# Side chain by side chain: a minibinder against a DinB family protein

Our target was a DinB family protein from Bacteroidota.

Target sequence: MEIKSIAKFIKYYMQSRAITNAVICVIPPDKMDWSYQPGKFTIADLIRHIAAIEREVFMEVIQGNKPAYKGCRKEGAADYEEVMSYFKQLHKESIEILSGIRDENLENEVTTLDGKTTTMGNFLRALIVHEVHHRAVLCLYLNLLGVSTPPVIGLMEEQVIEVSK

Starting binder sequence: SDSDAFKDPAFVRVLAIVSGGDLSDLDPETGAKFYAFFVFGNEEDPELDRALVKHFSERYSPEDTEAFKKFLKWARRQ

Modelled complex:
Amino acid sequence: MEIKSIAKFIKYYMQSRAITNAVICVIPPDKMDWSYQPGKFTIADLIRHIAAIEREVFMEVIQGNKPAYKGCRKEGAADYEEVMSYFKQLHKESIEILSGIRDENLENEVTTLDGKTTTMGNFLRALIVHEVHHRAVLCLYLNLLGVSTPPVIGLMEEQVIEVSK
Amino acid sequence: SDSDAFKDPAFVRVLAIVSGGDLSDLDPETGAKFYAFFVFGNEEDPELDRALVKHFSERYSPEDTEAFKKFLKWARRQ
Repeated sequence: MEIKSIAKFIKYYMQSRAITNAVICVIPPDKMDWSYQPGKFTIADLIRHIAAIEREVFMEVIQGNKPAYKGCRKEGAADYEEVMSYFKQLHKESIEILSGIRDENLENEVTTLDGKTTTMGNFLRALIVHEVHHRAVLCLYLNLLGVSTPPVIGLMEEQVIEVSK
Repeated sequence: SDSDAFKDPAFVRVLAIVSGGDLSDLDPETGAKFYAFFVFGNEEDPELDRALVKHFSERYSPEDTEAFKKFLKWARRQ
């Protein structure tokens, strides 16, 4: 499916982000530096990763710039409020950039990270896929910590089975 | 086109506020209804709209509050 309306894309993206925000909302603040294994992304790294890929890769490329991503890891203990402020600020900037895109721009050629070309509309599909992927990793981390995560489609597994009958 | 709303800076600020999760301090019932409205689509709910607009007006400017009313209509059309 081609994306032909920036307004519809932005609504869809905001819907996806609302689910991500619901997952982030249940993260215990004292677990920001937690990971399942030393050397792997922490919860704070994952949150920063979603934000930085959004703002420093996707928003730069759709503006015709080279990606500006420099990694998501930071030295020292994560500060919950700083990570959340960073996440919110970068998303605000991304929404502002997206709001400047016109429908006809969605057919413009963009160069992906592997040097191939595609349309801006097709490229923007990967933004949502990337967030969904890392949101699922956050959900797994939370489950390993014994924290329940919100249902992605609004129903628990057993509820989906029941309505399918 | 549908993107004419994005020419209004107040409307763009409202998109960022909503998408950033900054409608904080909603009571749990109103918050759950808004989440369901926004994520899964919904029927008209004038009581929810009034509660959301009231909440927004207590924290944001009149200009941004008018833009939020436009946002609620815009979200239903998309």

Every structure and every effect on binding described here was predicted by computer, and none was measured.

## 1. Trp74 to Asp

We began with binder Trp74 to Asp, in helix 5, and predicted binding was much weaker. The tryptophan had rested against target Ala7 and Lys11, whereas the aspartate found no lasting partner. A hydrogen bond from the backbone of binder Ala75 to that lysine also disappeared. A negative charge near a lysine may sound attractive, but it apparently could not replace a broad ring. The starting design remained the parent.

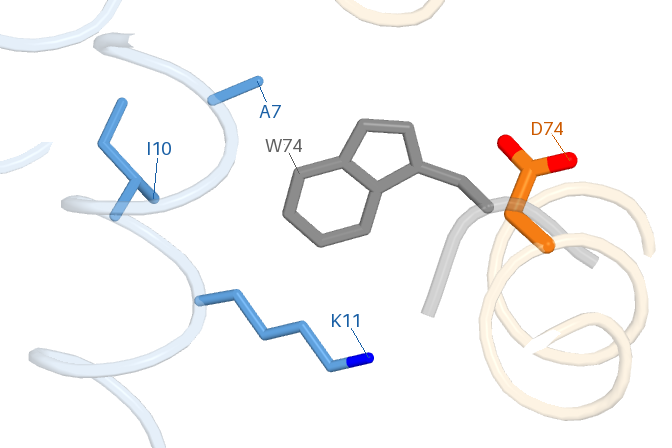
Binder Trp74 to Asp beside target Ala7, Ile10 and Lys11, with the old side chain gray, the new one orange and target residues blue. These views use one predicted model apiece and draw its polar contacts as dashes; the discussion ignores those that don't recur across predictions.

## 2. Val39 to Thr

Binder Val39 to Thr, in helix 3, was predicted to be neutral. Threonine has nearly the shape of valine, with a hydroxyl in place of one methyl. It gave up valine's contact with target Ile19 and only grazed target Gln15, which suggests that this particular hydrophobic contact contributed little. The mutation was not kept.

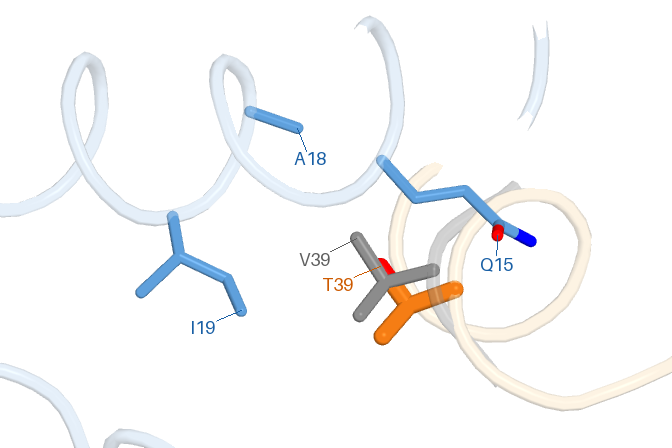
Binder Val39 to Thr, with target Gln15, Ala18 and Ile19.

## 3. Gln78 to Tyr

At the binder's C-terminus, Gln78 to Tyr left predicted binding about the same. Glutamine had touched target Lys11, and tyrosine reached both that residue and target Lys8. Aromatic rings can lie comfortably along the carbon chain of a lysine, but perhaps the end of the binder was too mobile to profit. The parent stayed as it was.

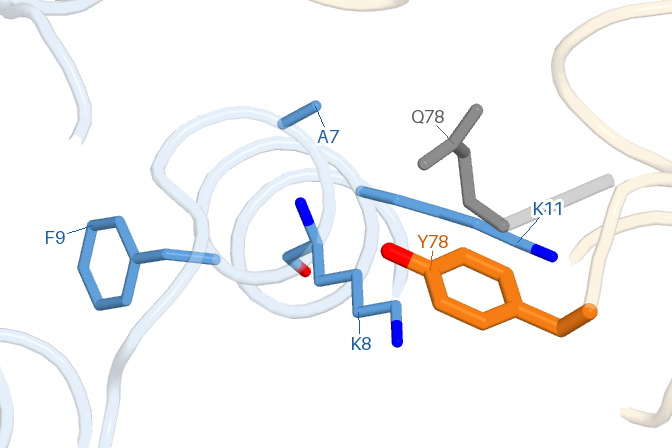
Binder Gln78 to Tyr near target Ala7, Lys8, Phe9 and Lys11.

## 4. Val12 to Ser

With binder Val12 to Ser, in helix 2, the modelled interface deteriorated sharply. Valine had sat against target Glu96 and Ser99, while serine merely brushed target Ile95 and Ser99. Notice that polar neighbours did not call for a polar side chain. They have carbon atoms too, and valine's methyl groups probably filled the space beside them. This candidate was dropped.

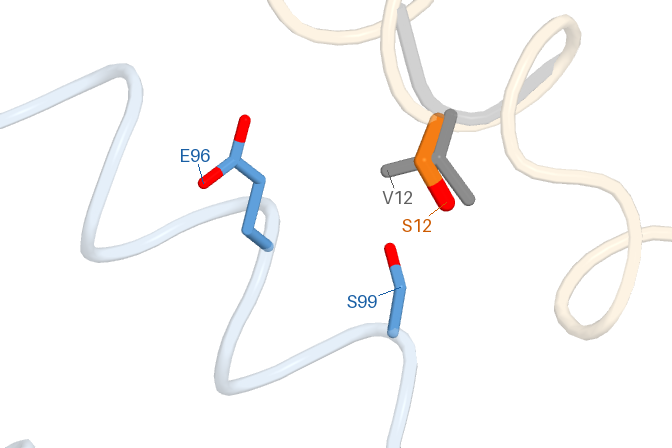
Binder Val12 to Ser opposite target Glu96 and Ser99.

## 5. Phe6 to Gln

Next came binder Phe6 to Gln, in helix 1, and the prediction was neutral. The contacts nevertheless changed completely in kind. The ring had covered target Ile6, Ala7, Ile10 and Ser99, and the amide instead hydrogen-bonded to the target backbone at Ser99 and Ile101. The polar gain may have roughly offset the hydrophobic loss. The parent kept its phenylalanine.

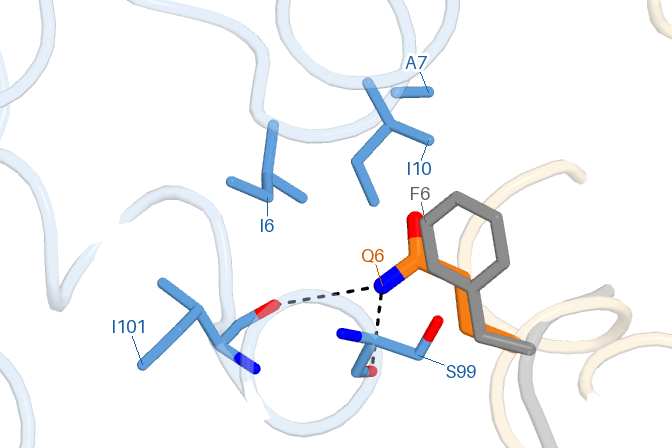
Binder Phe6 to Gln among target Ile6, Ala7, Ile10, Ser99 and Ile101.

## 6. Trp74 to Ile

Binder Trp74 to Ile was predicted to be strongly deleterious. Like aspartate, isoleucine held no stable contact where tryptophan had met target Ala7 and Lys11. Since a charged and a hydrophobic replacement both failed, greasiness alone was evidently insufficient, and the likelier requirement was the reach and flat face of the indole. Tryptophan stayed.

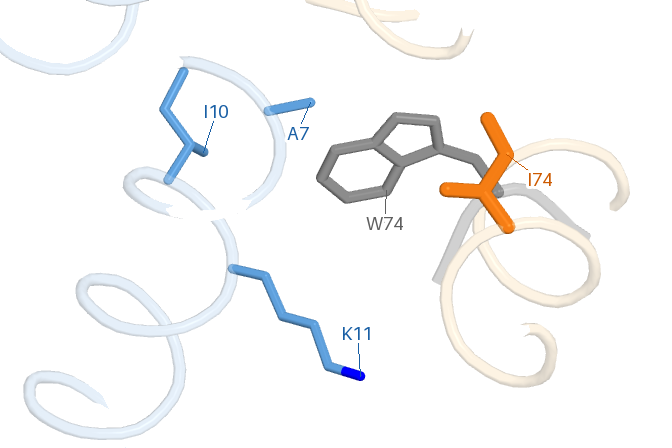
Binder Trp74 to Ile, with target Ala7, Ile10 and Lys11.

## 7. Ser19 to Met

Back in helix 2, binder Ser19 to Met made predicted binding far weaker. Serine had nestled among target Met14, His91 and Ile95, forming a hydrogen bond with the histidine. Methionine kept those neighbours and the bond from its own backbone to target Asn21, and even reached target Tyr13. However, the bond to the histidine vanished, and binder Val18 lost touch with target Met14. Both the missing hydroxyl and the added bulk may have mattered. The mutation was set aside.

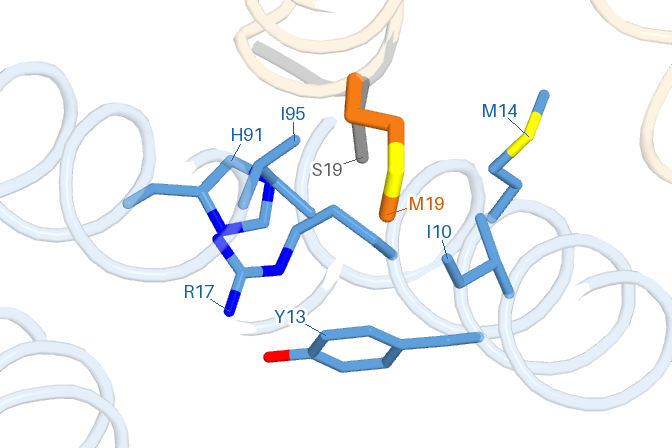
Binder Ser19 to Met amid target residues including Tyr13, Met14, His91 and Ile95.

## 8. Ser19 to Trp

Binder Ser19 to Trp caused a severe deterioration of the modelled interface. This candidate could not be placed reliably on the target, so there were no new contacts to interpret. A reasonable guess is that an indole was too large for the space serine had occupied between target Met14, His91 and Ile95. The parent was unchanged.

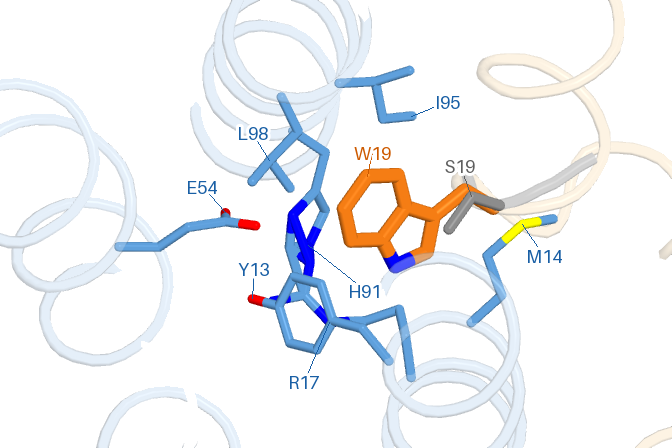
Binder Ser19 to Trp, with target residues including Met14, Glu54, His91 and Leu98.

## 9. Phe6 to Leu

Binder Phe6 to Leu was predicted to be beneficial. Leucine retained the contacts with target Ala7 and Ile10 while letting go of target Ile6 and Ser99. The binder's other end adjusted too: Trp74 traded target Ala7 for Met14, and the backbone of binder Arg77 hydrogen-bonded to target Lys11. The smaller side chain may have let the helices settle more comfortably, though the contacts gave no clear explanation. This candidate became the parent.

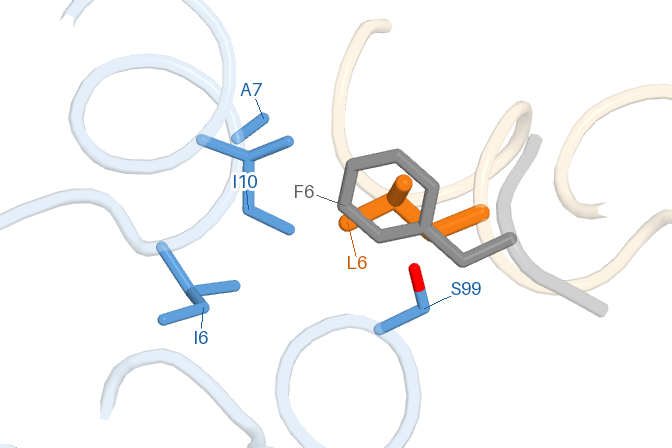
Binder Phe6 to Leu beside target Ile6, Ala7, Ile10 and Ser99.

## 10. Val12 to Asn

On the new parent, binder Val12 to Asn gave weaker predicted binding. Asparagine made a hydrogen bond to target Ser99, but lost valine's close fit against that residue and target Glu96. A polar group has to shed water to form such a bond, so the net return can be small. Together with the serine result, this pointed to a preference for nonpolar bulk, and valine was retained.

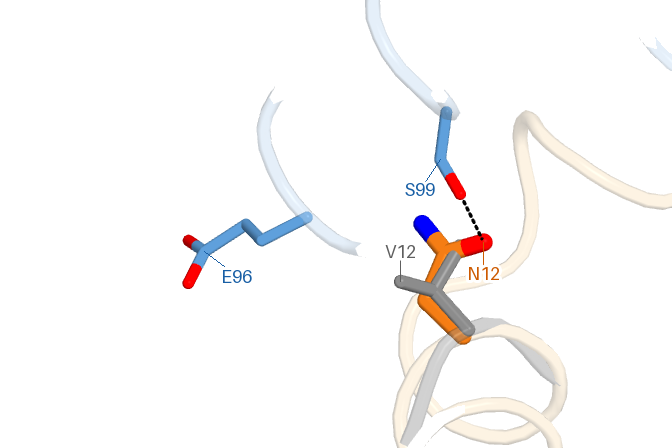
Binder Val12 to Asn, with target Glu96 and Ser99.

## 11. Gln78 to Asp

Binder Gln78 to Asp made no appreciable difference to predicted binding. In this parent the glutamine only skimmed target Lys8, and aspartate formed no persistent contact, despite the lysines on that target helix. There seemed to be little to lose at this terminal position, and the mutation was not carried forward.

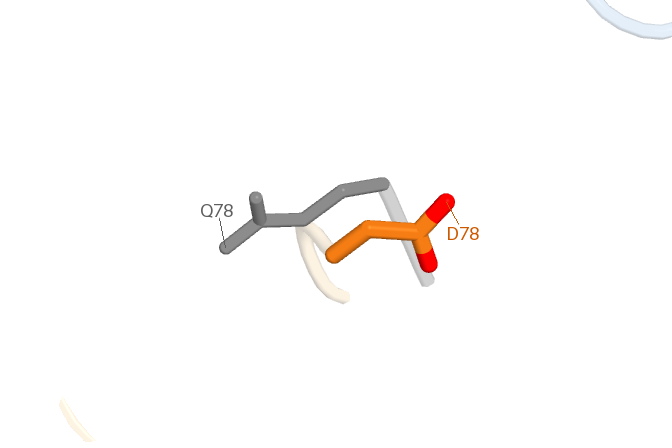
Binder Gln78 to Asp, with no target residue near enough to be drawn.

## 12. Ser19 to Trp

Binder Ser19 to Trp, now alongside Leu6, was predicted to be highly deleterious. Once again, no trustworthy arrangement of the complex emerged. The change in helix 1 had presumably done nothing to make room for a large ring where serine met target His91. We continued with the same parent.

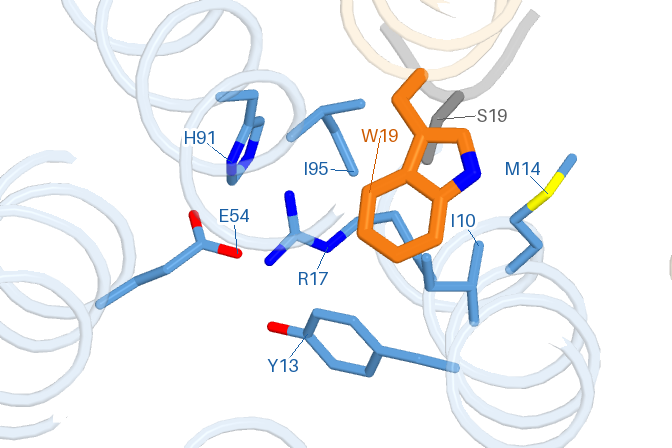
Binder Ser19 to Trp near target residues including Tyr13, Met14, Arg17 and His91.

## 13. Ser19 to Met

When binder Ser19 to Met was made in the Leu6 parent, the modelled interface deteriorated, though less steeply than it had with this mutation before. Methionine again reached target Tyr13 and forfeited the hydrogen bond to target His91. This time binder Asp2 gained a salt bridge to target Lys11, and binder Ser3 bonded to the backbone of target Ala7. Those additions may have softened the loss, but the candidate was discarded.

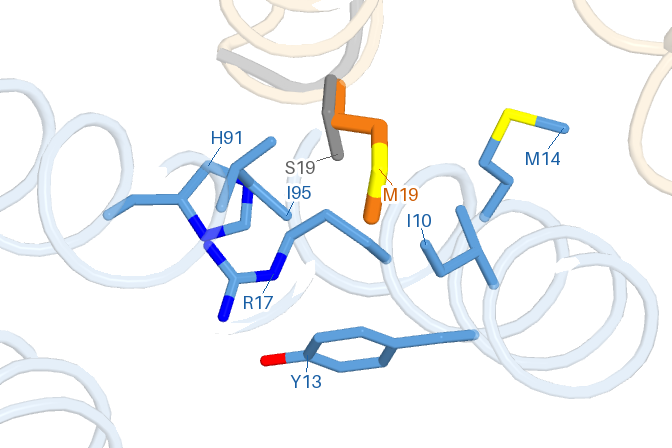
Binder Ser19 to Met, with target Ile10, Tyr13, Met14, Arg17, His91 and Ile95.

## 14. Ser19 to Thr

Predicted binding was weaker with binder Ser19 to Thr. Here both hydrogen bonds survived, to target His91 and Asn21, so a lost bond could not be the whole story at this position. Threonine no longer touched target Ile95, and binder Val18 came away from target Met14, just as it had with methionine. Even one extra methyl group seemed to disturb the fit, making size the simplest explanation for all three replacements. Serine stayed.

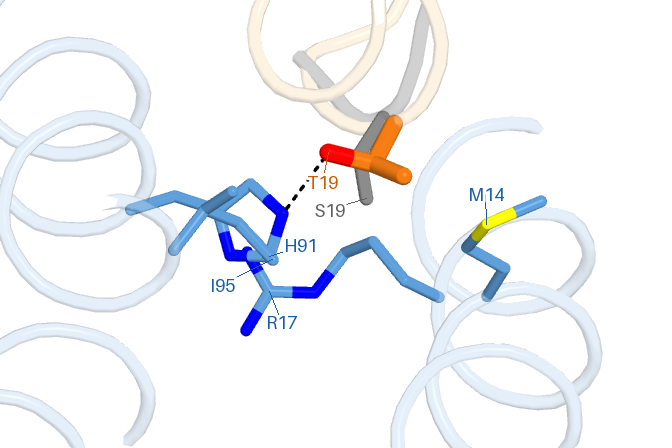
Binder Ser19 to Thr among target Met14, Arg17, His91 and Ile95.

## 15. Gly20 to Ala

One residue along in helix 2, binder Gly20 to Ala improved the modelled interface. Glycine had made only glancing contact with target Asn21, Lys88 and His91, whereas alanine settled against target Lys88 and Lys92. Further away, binder Asp2 formed a salt bridge with target Lys11. The new methyl probably filled a small gap, and alanine's greater tendency to form helices may also have helped. The parent now carried Leu6 and Ala20.

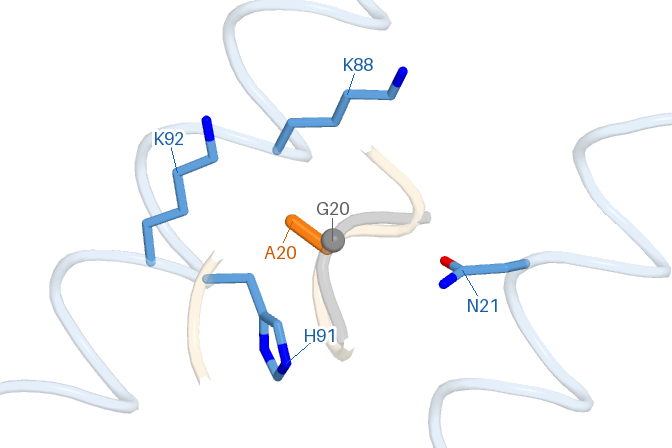
Binder Gly20 to Ala beside target Asn21, Lys88, His91 and Lys92.

## 16. Phe38 to Leu

In helix 3, binder Phe38 to Leu gave stronger predicted binding. Phenylalanine had leaned on target Met14, with its backbone hydrogen-bonded to target Gln15. Leucine gave up both interactions and met target Ala18 instead. That exchange alone did not explain the gain, although a compact aliphatic side chain may have suited this face of the target helix better. Leu38 joined the parent.

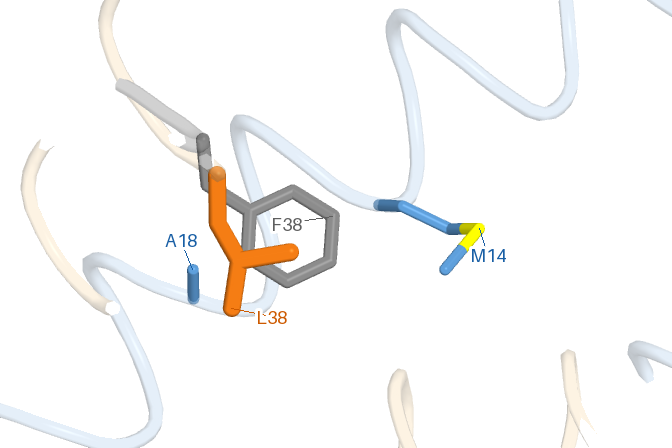
Binder Phe38 to Leu, with target Met14 and Ala18.

## 17. Leu6 to Gln

Binder Leu6 to Gln was predicted to be deleterious. In this parent, leucine lay against target Ala7, Ile10 and Ser99. Glutamine again bonded to the target backbone at Ser99 and Ile101, while binder Ser3 lost its hydrogen bond to target Asp103. Recall that glutamine had only matched phenylalanine, so falling short of leucine was consistent with what we had seen. The mutation was not adopted.

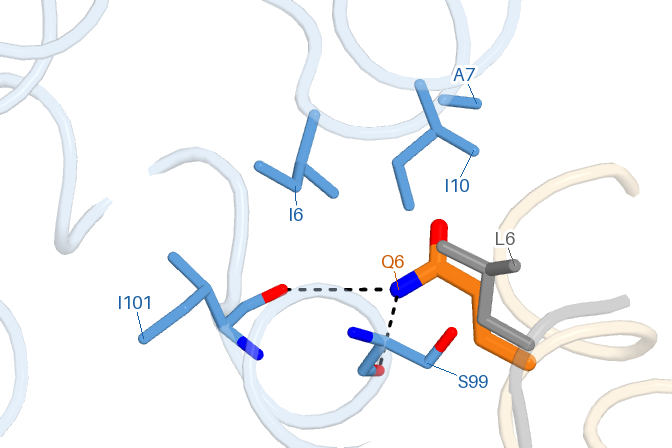
Binder Leu6 to Gln near target Ile6, Ala7, Ile10, Ser99 and Ile101.

## 18. Leu6 to Phe

Restoring the starting residue, with binder Leu6 to Phe, weakened predicted binding. The ring touched all of leucine's partners and target Ile6 as well, yet the bond between binder Ser3 and target Asp103 again disappeared. Wider contact did not mean a better fit, and leucine may have positioned helix 1 more favorably. The parent was retained.

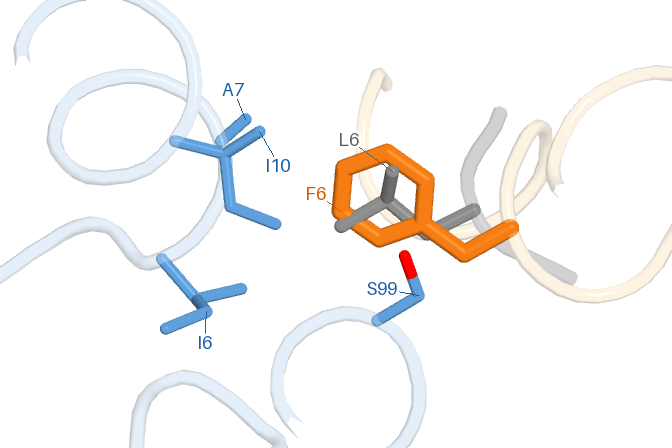
Binder Leu6 to Phe, with target Ile6, Ala7, Ile10 and Ser99.

## The final design and what the target favored

The best design overall was candidate 16, which combined Phe6 to Leu, Gly20 to Ala and Phe38 to Leu. Its predicted binding was much stronger than that of the starting design, and its interface was modelled with confidence.

Final binder sequence: SDSDALKDPAFVRVLAIVSAGDLSDLDPETGAKFYAFLVFGNEEDPELDRALVKHFSERYSPEDTEAFKKFLKWARRQ

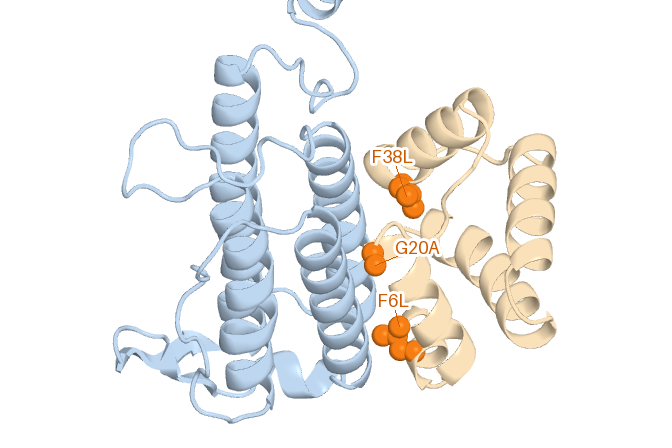
The whole final complex, with the target pale blue, the binder pale orange and the side chains that differ from the start as orange spheres.

So what did this target want from a binder? The predictions depended most heavily on three binder positions. They favored a small serine at 19, hydrogen-bonded to target His91, a nonpolar valine at 12, against target Glu96 and Ser99, and a broad tryptophan at 74, across target Ala7, Ile10 and Lys11.

Around these, they favored modestly sized hydrophobic side chains: binder Leu6 by target Ala7 and Ile10, binder Leu38 by target Ala18, and binder Ala20 by target Lys88 and Lys92. In the final model, binder Asp22 also formed salt bridges with those two lysines, and binder Leu15, Val18 and Phe71 gathered around target Met14, although none of these four was varied. The mutations tried at binder positions 39 and 78 mattered little.

The predictions argued against anything larger than serine at binder position 19, polar replacements at 12, and shorter side chains at 74. They also preferred leucine to phenylalanine at 6 and 38. On this surface, they rewarded a side chain that fitted its space more reliably than one that simply added a contact or a hydrogen bond.